# Nanobody Variants Against a VCBS Repeat-Containing Protein

The target is a VCBS repeat-containing protein from Amycolatopsis.

Target sequence: MLASGAASAAPQPQRAAVDLDGDGTPDLATLTTTGDYTQRLEFTVRGVTTAVDLPGAPAPMRVTDIDGDGRQEVVVLETAGANTLWYGVWDYDGTGPRTLSTTDGEKLYLYEGGGVTTRLGYECADNSSGGRDLITLAALMDDNTSAMTYSGQRVLYEIHDGTAREVTTYTITSAPQDDPVLRTTPESCV

Starting nanobody, the first parent sequence: DVQLVESGGGLVQAGGSLRVSCAASGRTSRINSMGWFRQAPGKEREFVAAIIFINKRTYYADSVKGRFTISRDSAKNTVYLQMNSLKPEDTAVYYCAASRRIPFDEMSFKRGYRYWGQGTQVTVSS

Backbone model:
Amino acid sequence: MLASGAASAAPQPQRAAVDLDGDGTPDLATLTTTGDYTQRLEFTVRGVTTAVDLPGAPAPMRVTDIDGDGRQEVVVLETAGANTLWYGVWDYDGTGPRTLSTTDGEKLYLYEGGGVTTRLGYECADNSSGGRDLITLAALMDDNTSAMTYSGQRVLYEIHDGTAREVTTYTITSAPQDDPVLRTTPESCV
Amino acid sequence: DVQLVESGGGLVQAGGSLRVSCAASGRTSRINSMGWFRQAPGKEREFVAAIIFINKRTYYADSVKGRFTISRDSAKNTVYLQMNSLKPEDTAVYYCAASRRIPFDEMSFKRGYRYWGQGTQVTVSS
């Protein structure tokens, strides 16, 4: 006879204070679930809201300052595989959300995860100009079942105005599974 | 920059075999993966096969697994696709592709290729 009085709560927007235009006053980033694997990212700067529609399911936004210049970015989970996470990086270009891209215009995702077979990650490092460079890690387990070693690359990017320019690539050859080269500290981008 | 040139396409009867080649030139030292895609008229381009240079592993679309083999001659900067037991539905333009990134999952095999050849036609008649 008695029906349950509890109902599922609608998904709630996430909100983050973020200095998108670098003026020292926090702006607002809002991430809203719009469907099963769709979401909408809004930036509200000086009372004006602009938006982009994104793939993905709910996960906490991250606020970063990847190049260390005081203009912050938002990192949004856009795709999740079985063991891998794909993050888009979004800043404000004066007219709306802009995705981080390489110099040839391709979107640059940040990756995490990988389970046993891969090592993925990102971090930032101080550079000689007083800012930061972005470092990405991708390494794959070698085809050697008796030793868990990994080979791959760390790629260093200089970031300017939403564009990542590849500066150098560091090759990893047969690193043992506990080698620090196979780990990153994404908190260094905060 | 990187240039990719495919060759070896042609007309072949169903059940037959064909080998296509892709020669890479230019700044190839930063290429970490090469692969093959195909596109039939009116259809989306689809992944066929890839080889990862650093660990030498190969990956295939389900529709070609067991029939097609990708291989690499690193001395010649050339990747091959050996296509056996060909079917009329294999008819397509076959594109060579290359990436400076290391693909690590199915999505990165489908989306991560920056450099493309002009394609070579493969036609399988019944």
């Amino acid at each position: 006879m008695l029906a349950s009085g509890a109902a599922s709560a609608a998904p709630q927007p996430q909100r983050a204070a973020v200095d998108l235009d670098g003026d020292g006053t926090p702006d607002l980033a809002t991430l809203t679930t719009t469907g099963d694997y769709t979401q909408r990212l809004e930036f509200t700067v000086r009372g004006v809201t602009t938006a982009v529609d994104l793939p993905g399911a709910p996960a906490p936004m991250r606020v970063t300052d990847i190049d260390g210049d005081g203009r912050q970015e938002v990192v949004v989970l856009e795709t999740a595989g079985a063991n891998t996470l794909w993050y888009g990086v979004w800043d404000y270009d004066g007219t709306g959300p802009r995705t981080l891209s390489t110099t040839d215009g391709e979107k640059l995702y940040l990756y995490e995860g990988g389970g046993v077979t891969t090592r993925l990650g990102y971090e930032c490092a101080d550079n000689s100009s007083g800012g930061r460079d972005l470092i990405t890690l991708a390494a794959l387990m070698d085809d050697n079942t008796s030793a868990m070693t990994y080979s791959g690359q760390r790629v260093l990017y200089e970031i300017h105005d939403g564009t990542a320019r590849e500066v150098t690539t560091y090759t990893i050859t047969s690193a043992p599974q506990d080698d620090p080269v196979l780990r990153t500290t994404p908190e260094s981008c905060v | 920059d990187v240039q990719l040139v495919e060759s070896g396409g042609g007309l072949v009867q169903a059940g037959g075999s064909l080998r296509v080649s892709c020669a890479a030139s230019g700044r190839t030292s930063r290429i970490n993966s090469m692969g093959w895609f195909r596109q039939a008229p009116g259809k989306e381009r689809e992944f066929v096969a890839a080889i990862i240079f650093i660990n030498k592993r190969t990956y295939y679309a389900d529709s070609v697994k067991g029939r097609f083999t990708i291989s690499r001659d690193s001395a010649k900067n050339t990747v091959y696709l050996q296509m056996n037991s060909l079917k009329p539905e294999d008819t397509a333009v076959y594109y060579c592709a290359a990436s400076r990134r290391i693909p690590f999952d199915e999505m990165s095999f489908k989306r991560g290729y920056r450099y493309w050849g002009q394609g070579t036609q493969v036609t399988v008649s019944s």

Every structure and every binding outcome below was computed, not measured at the bench. Residues are numbered sequentially along each chain.

1. The first variant paired two CDR3 mutations, R101N and F104I, and was less likely to bind than the parent sequence, by the model. In the parent, the binder's F104 lay against the target's T84, W86, Y111 and L120, while R101 only grazed T102, K107, L108 and Y111. I104 kept the same neighbors, but N101 held no lasting contact. Elsewhere, the binder's S108 came away from W86 and R114 lost its salt bridge with D104. Isoleucine has no aromatic ring, which may suit a patch containing W86 and Y111 less well, though the two mutations cannot be separated. Neither was kept.

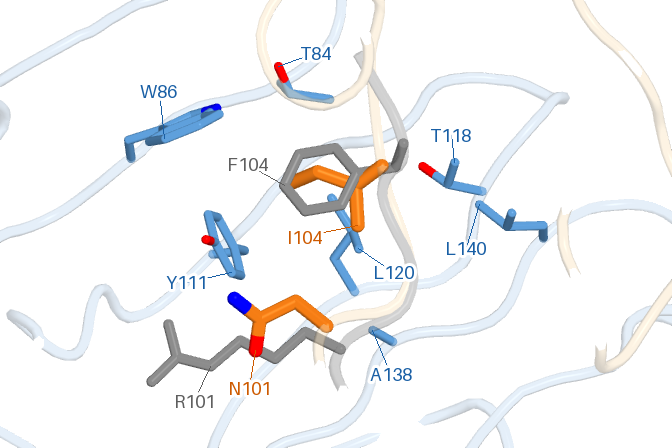
F104I and R101N near target residues T84, W86, Y111 and L120, with the old side chains in gray, the new ones in orange and the target's residues in blue. These views use one predicted model apiece and draw its polar contacts as dashes; the text follows the consensus of the predictions, so the two can differ.

2. Next came I54F, a single mutation in CDR2, and it came out behind the parent sequence in the prediction. I54 had packed against the target's S151; F54 covered both S151 and G152. The contacts therefore do not explain the result, since the larger side chain touched more of the target and still fared worse. One possibility is that a bulky ring is simply too large for this spot. The parent sequence stayed as it was.

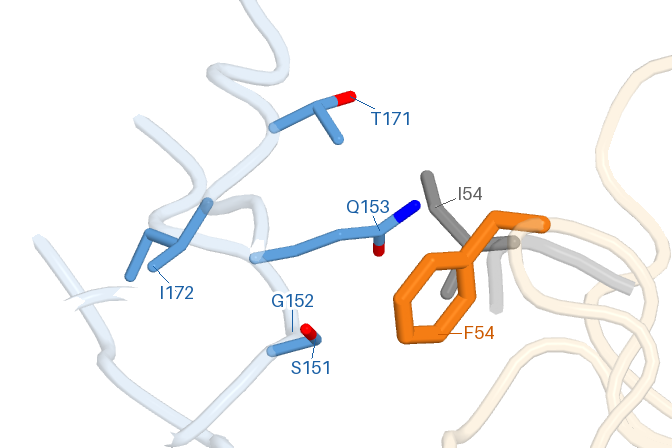
I54F beside target residues S151 and G152, with the old binder laid onto the new pose.

3. This variant joined N55F in CDR2 to F104V in CDR3, and was predicted to destabilize the complex by a wide margin. In the parent, N55 lightly touched the target's L140 and M141, and F104 filled the patch formed by T84, W86, Y111 and L120. The variant's modelled pose was too uncertain to show what replaced those contacts. Valine is smaller than phenylalanine and not aromatic, so it probably covers that patch less well, but N55F may share the blame. Both mutations were dropped.

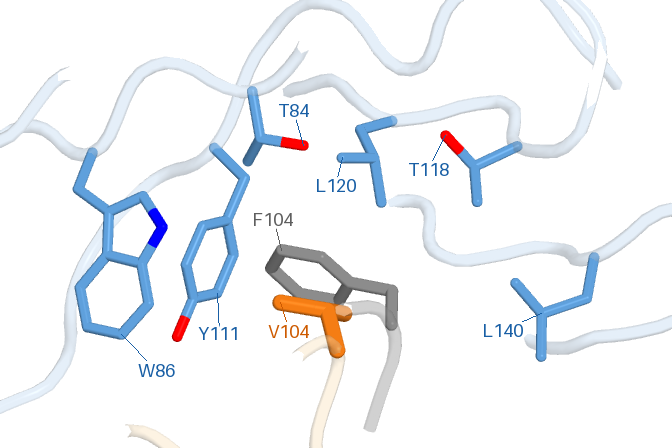
F104V near target residues T84, W86, Y111 and L120.

4. Three mutations were made together here: N55W in CDR2, with I102T and R114N in CDR3. By the model, the variant was far less likely to bind than the parent sequence. Before the change, N55 brushed L140 and M141, I102 packed on L140, G152 and Q153, and R114 paired with the acidic D104 while also resting on E106, all on the target. The new pose could not be trusted in detail. Asparagine carries no charge, so the salt bridge to D104 could not have survived R114N; how much that contributed, next to the other two mutations, is unknown. None was carried forward.

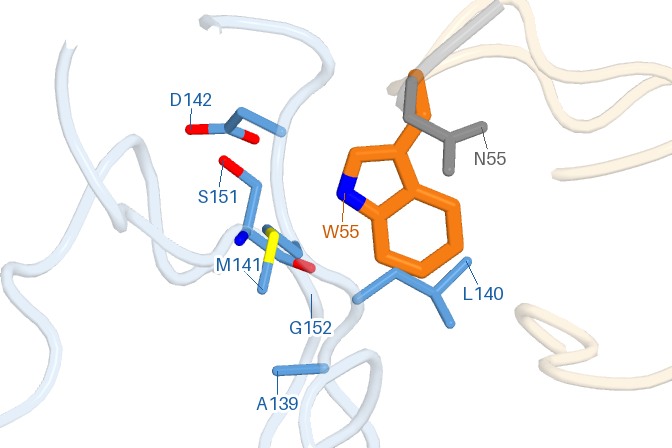
N55W near target residues L140, M141, D142 and S151.

5. D105G, a lone CDR3 mutation, was predicted to destabilize the complex. The parent's D105 hydrogen-bonded to the target's T84 and W86 and also packed on W86. G105 made no lasting contact, and the binder's M107 let go of T79 and W86 as well. Glycine has no side chain to offer in place of the aspartate's, which probably accounts for at least part of the loss. The parent sequence kept D105.

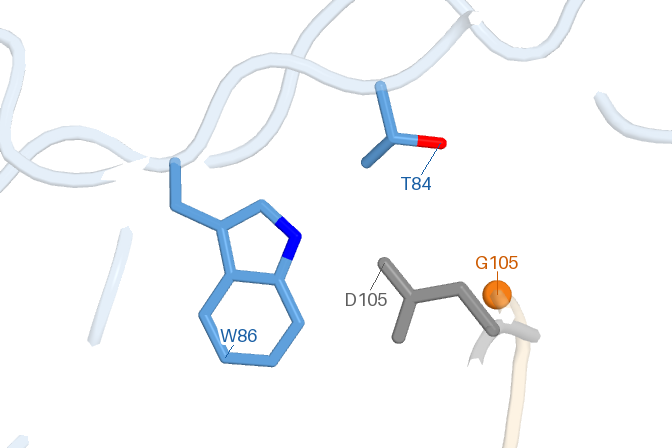
D105G beside target residues T84 and W86.

6. The sixth variant brought back I54F, now together with S108G in CDR3, and fell far behind the parent sequence in the prediction. I54 had packed on the target's S151, and S108 on W86. No dependable pose was available to show what F54 and G108 did instead. I54F had already come out behind by itself, though less severely, so S108G may have added to the damage, perhaps because glycine leaves nothing to pack on W86. Both mutations were set aside.

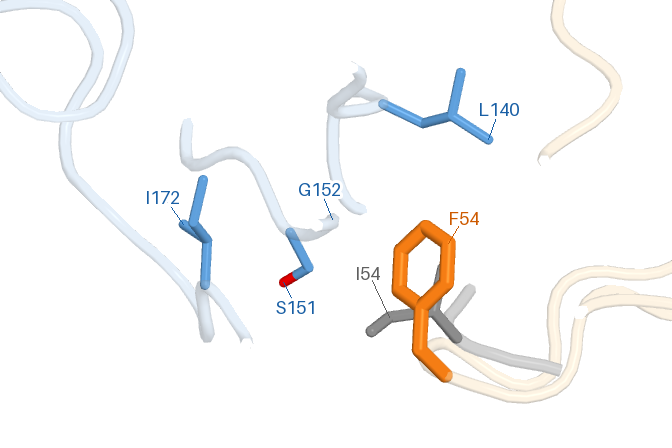
I54F near target residues L140, S151, G152 and I172.

7. Y113R changed one CDR3 residue, and the result was a variant less likely to bind, by the model. Y113 had made no lasting contact with the target, and the position of R113 was not predicted reliably, so the contacts give no explanation. The neighboring R114 already met the target's acidic D104 and E106; a second positive charge beside it brought no predicted benefit. Y113 remained in the parent sequence.

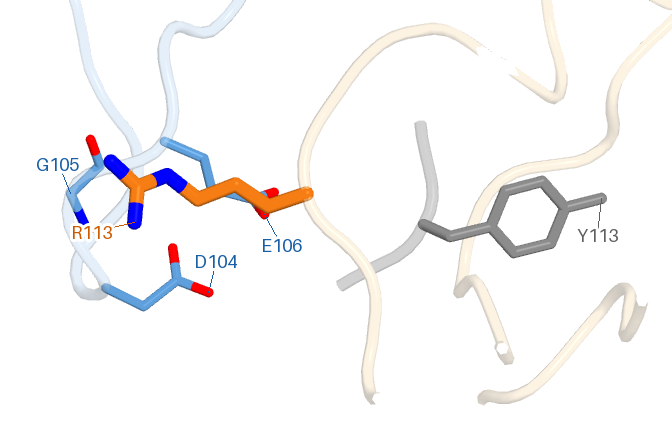
Y113R near target residues D104, G105 and E106, with the variant laid onto the earlier design's pose.

8. D105G returned in this variant alongside R114N, both in CDR3, and the pair came out behind in the prediction. The parent's D105 hydrogen-bonded to T84 and W86, while its R114 formed a salt bridge with D104 and packed on D104 and E106. The variant's own contacts could not be read with confidence. Both changes remove a charged side chain that had been in contact with the target, a likely handicap. Since D105G had already fared worse alone, this result does not show what R114N added. The parent sequence was unchanged.

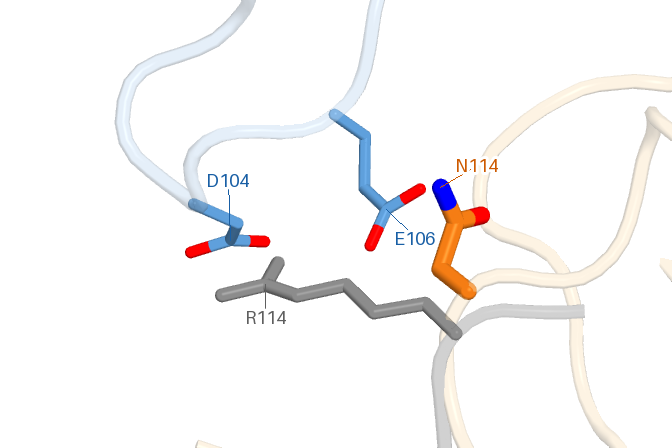
R114N near target residues D104 and E106.

9. I52F and R57V in CDR2 were combined with D105N in CDR3, and together they were predicted to destabilize the complex. F52 spread from L140 onto S151 and G152, and the binder's N55 gained hydrogen bonds to D142 and to the backbone of L140, along with packing on S151. Against those gains, R57 had formed a salt bridge with the target's D143, whereas V57 only skimmed M141, D142 and D143. N105 touched T84 and W86 lightly, without the aspartate's hydrogen bonds. Valine cannot replace arginine's charge, so that loss may have mattered, but the mutations were not tested apart. All were discarded.

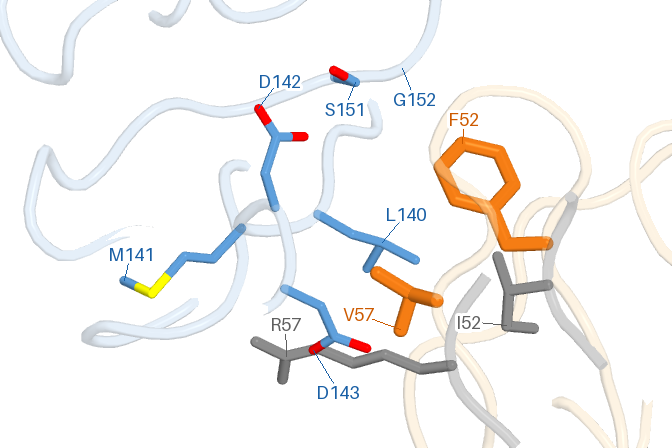
I52F and R57V near target residues L140, D143, S151 and G152.

10. N55K in CDR2 and Y113S in CDR3 made up the next variant, which the model rated less likely to bind than the parent sequence. N55 had made slight contact with the target's L140 and M141, and Y113 none that lasted. The new pose was too uncertain to reveal where K55 or S113 settled, so the contacts offer no reason. A positive charge at position 55 might have been expected to suit the nearby acidic D142 and D143, yet no benefit appeared. Neither mutation was retained.

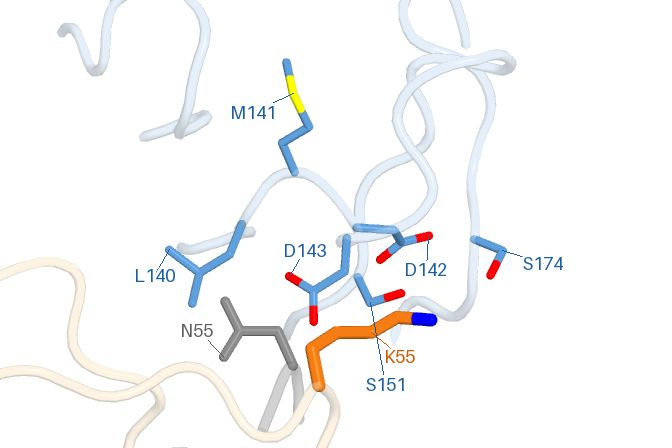
N55K near target residues L140, M141, D142 and D143.

11. Two adjacent CDR3 residues changed in this variant, G112H and Y113V, and it came out ahead of the parent sequence in the prediction. G112 had made no lasting contact; H112 hydrogen-bonded to the target's E106 and Y111. V113, like Y113, stayed out of steady contact. Elsewhere, N55 gained a hydrogen bond to D142, R100 added a salt bridge with D104, and F104 extended onto T118, although D105 lost its contacts with T84 and W86. Histidine supplies a polar side chain where glycine had none, a plausible source of the gain, but Y113V was not isolated. Both mutations entered the parent sequence.

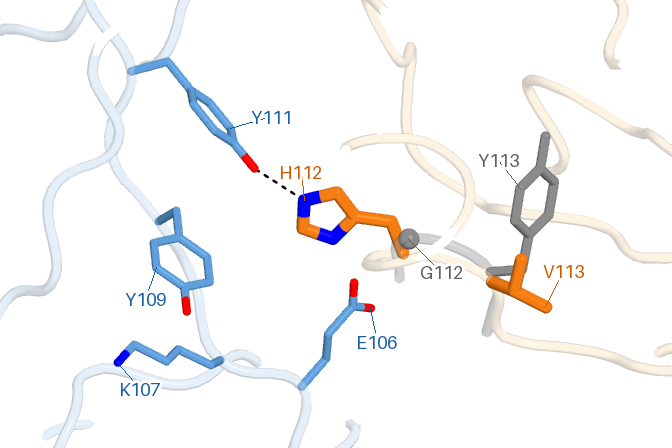
G112H and Y113V near target residues E106 and Y111.

12. R100H and M107I, both in CDR3, were added to the new parent sequence, and the variant was predicted to destabilize the complex. R100 had formed salt bridges with the target's D104 and E166; H100 held no lasting contact. At position 107, methionine and isoleucine both packed on W86. Histidine is smaller than arginine and often uncharged, so it is probably a poorer partner for two acidic residues. M107I cannot be cleared, however, because it was not tried alone. The parent sequence kept R100 and M107.

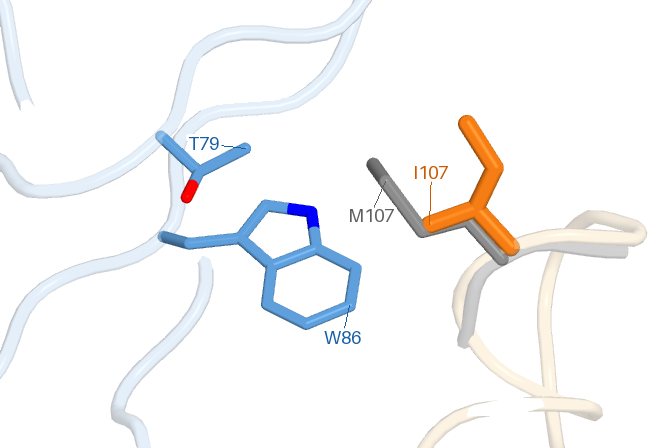
M107I near target residues T79 and W86.

13. M107E was then made alone in CDR3, and the prediction put it level with the parent sequence. M107 had packed on the target's W86, and E107 did the same. Exchanging a greasy side chain for a charged one thus made no appreciable difference, which suggests that this position does not depend on a hydrophobic residue. The mutation was not carried forward.

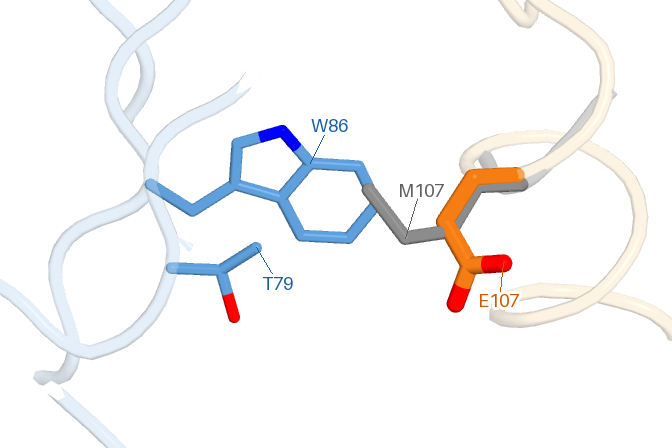
M107E near target residues T79 and W86.

14. R111A, another single CDR3 mutation, was more likely to bind than the parent sequence, by the model. R111 had packed on the target's W86 and hydrogen-bonded to Y109. A111 still packed on W86 but gave up the hydrogen bond. The listed contacts do not explain the gain; perhaps the smaller, uncharged side chain is easier to accommodate here. R111A joined G112H and Y113V in the parent sequence.

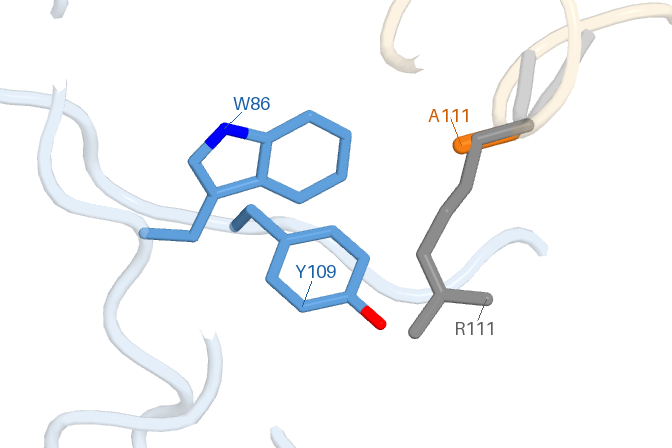
R111A near target residues W86 and Y109.

15. This variant combined I52A in CDR2 with M107E and S108A in CDR3, and it was predicted to stabilize the complex relative to the parent sequence. On contacts alone that is surprising. I52 had packed on the target's L140, which A52 only grazed; M107 had touched T79 and W86, while E107 kept only W86; and S108's packing on W86 became slight with A108. M107E had been neutral alone on an earlier parent sequence, so the benefit may come from the other mutations or from the combination. All three were carried forward.

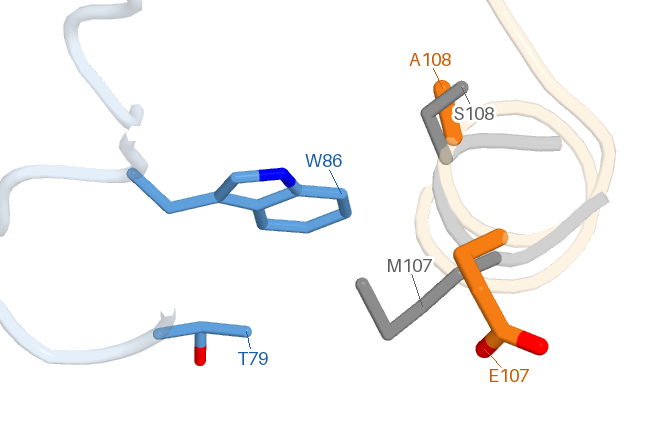
M107E and S108A near target residues T79 and W86.

16. R30K in CDR1 and R114A in CDR3 were tried together, and the prediction showed no real change from the parent sequence. K30 preserved the salt bridge with the target's E166, as expected when one positive charge replaces another. A114 lost every steady contact that R114 had made with D104, including a salt bridge and a hydrogen bond to its backbone. Meanwhile, the binder's R100 gained a salt bridge with E106, which may have offset that loss. The parent sequence kept R30 and R114.

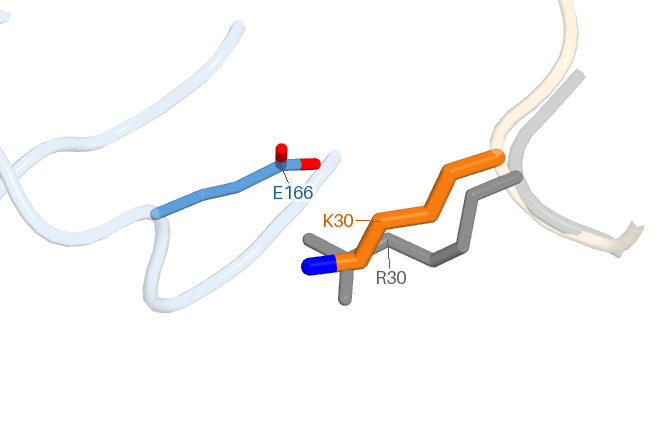
R30K near target residue E166.

The best design overall is therefore the fifteenth variant, carrying I52A, M107E, S108A, R111A, G112H and Y113V. By the model, it is far more likely to bind than the starting nanobody.

Final sequence: DVQLVESGGGLVQAGGSLRVSCAASGRTSRINSMGWFRQAPGKEREFVAAIAFINKRTYYADSVKGRFTISRDSAKNTVYLQMNSLKPEDTAVYYCAASRRIPFDEEAFKAHVRYWGQGTQVTVSS

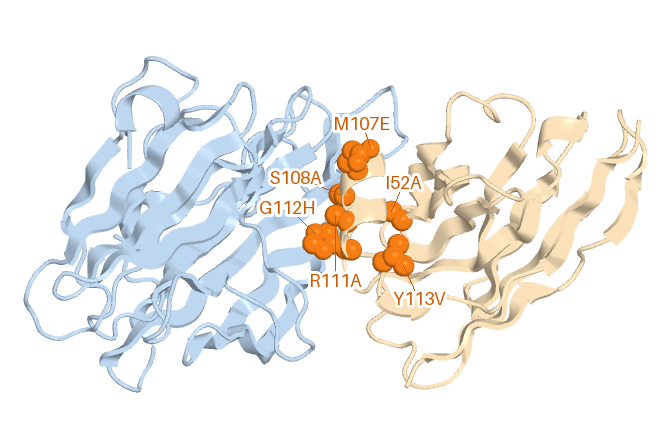
The whole final complex, with the target in pale blue, the binder in pale orange and the side chains that differ from the start as orange spheres.

## What this target wants from a binder

The predictions favor an aromatic side chain at F104, set against the target's T84, W86, Y111, T118 and L120. Isoleucine and valine there both accompanied losses, though never alone. I102 supplies a hydrophobic contact with L140, G152 and Q153; its one replacement, threonine, was part of a three-mutation failure.

Positive charge suits the target's acidic residues. R30 pairs with E166, where lysine seems able to stand in, and R100 pairs with D104. R114 also pairs with D104, but its role is less certain: asparagine appeared only in losing combinations, while alanine appeared in a neutral one.

In CDR2, N55 hydrogen-bonds to D142 and to the backbone of L140 and M141. Phenylalanine, tryptophan and lysine there all came in losing combinations, so keeping this small polar residue looks prudent. I54 is best left alone, since phenylalanine fared worse even by itself. Position 52 accepted alanine within a winning combination.

In CDR3, H112 adds hydrogen bonds to E106 and Y111, and alanine at 111 is favored on its own evidence. Small or charged residues at 107 and 108 can work beside W86, although glycine at 108 belonged to a losing pair. Arginine at 113 is best avoided; valine was acceptable next to H112. D105G was harmful in the starting sequence, but the final design no longer relies on steady contacts from D105, so its importance there remains open.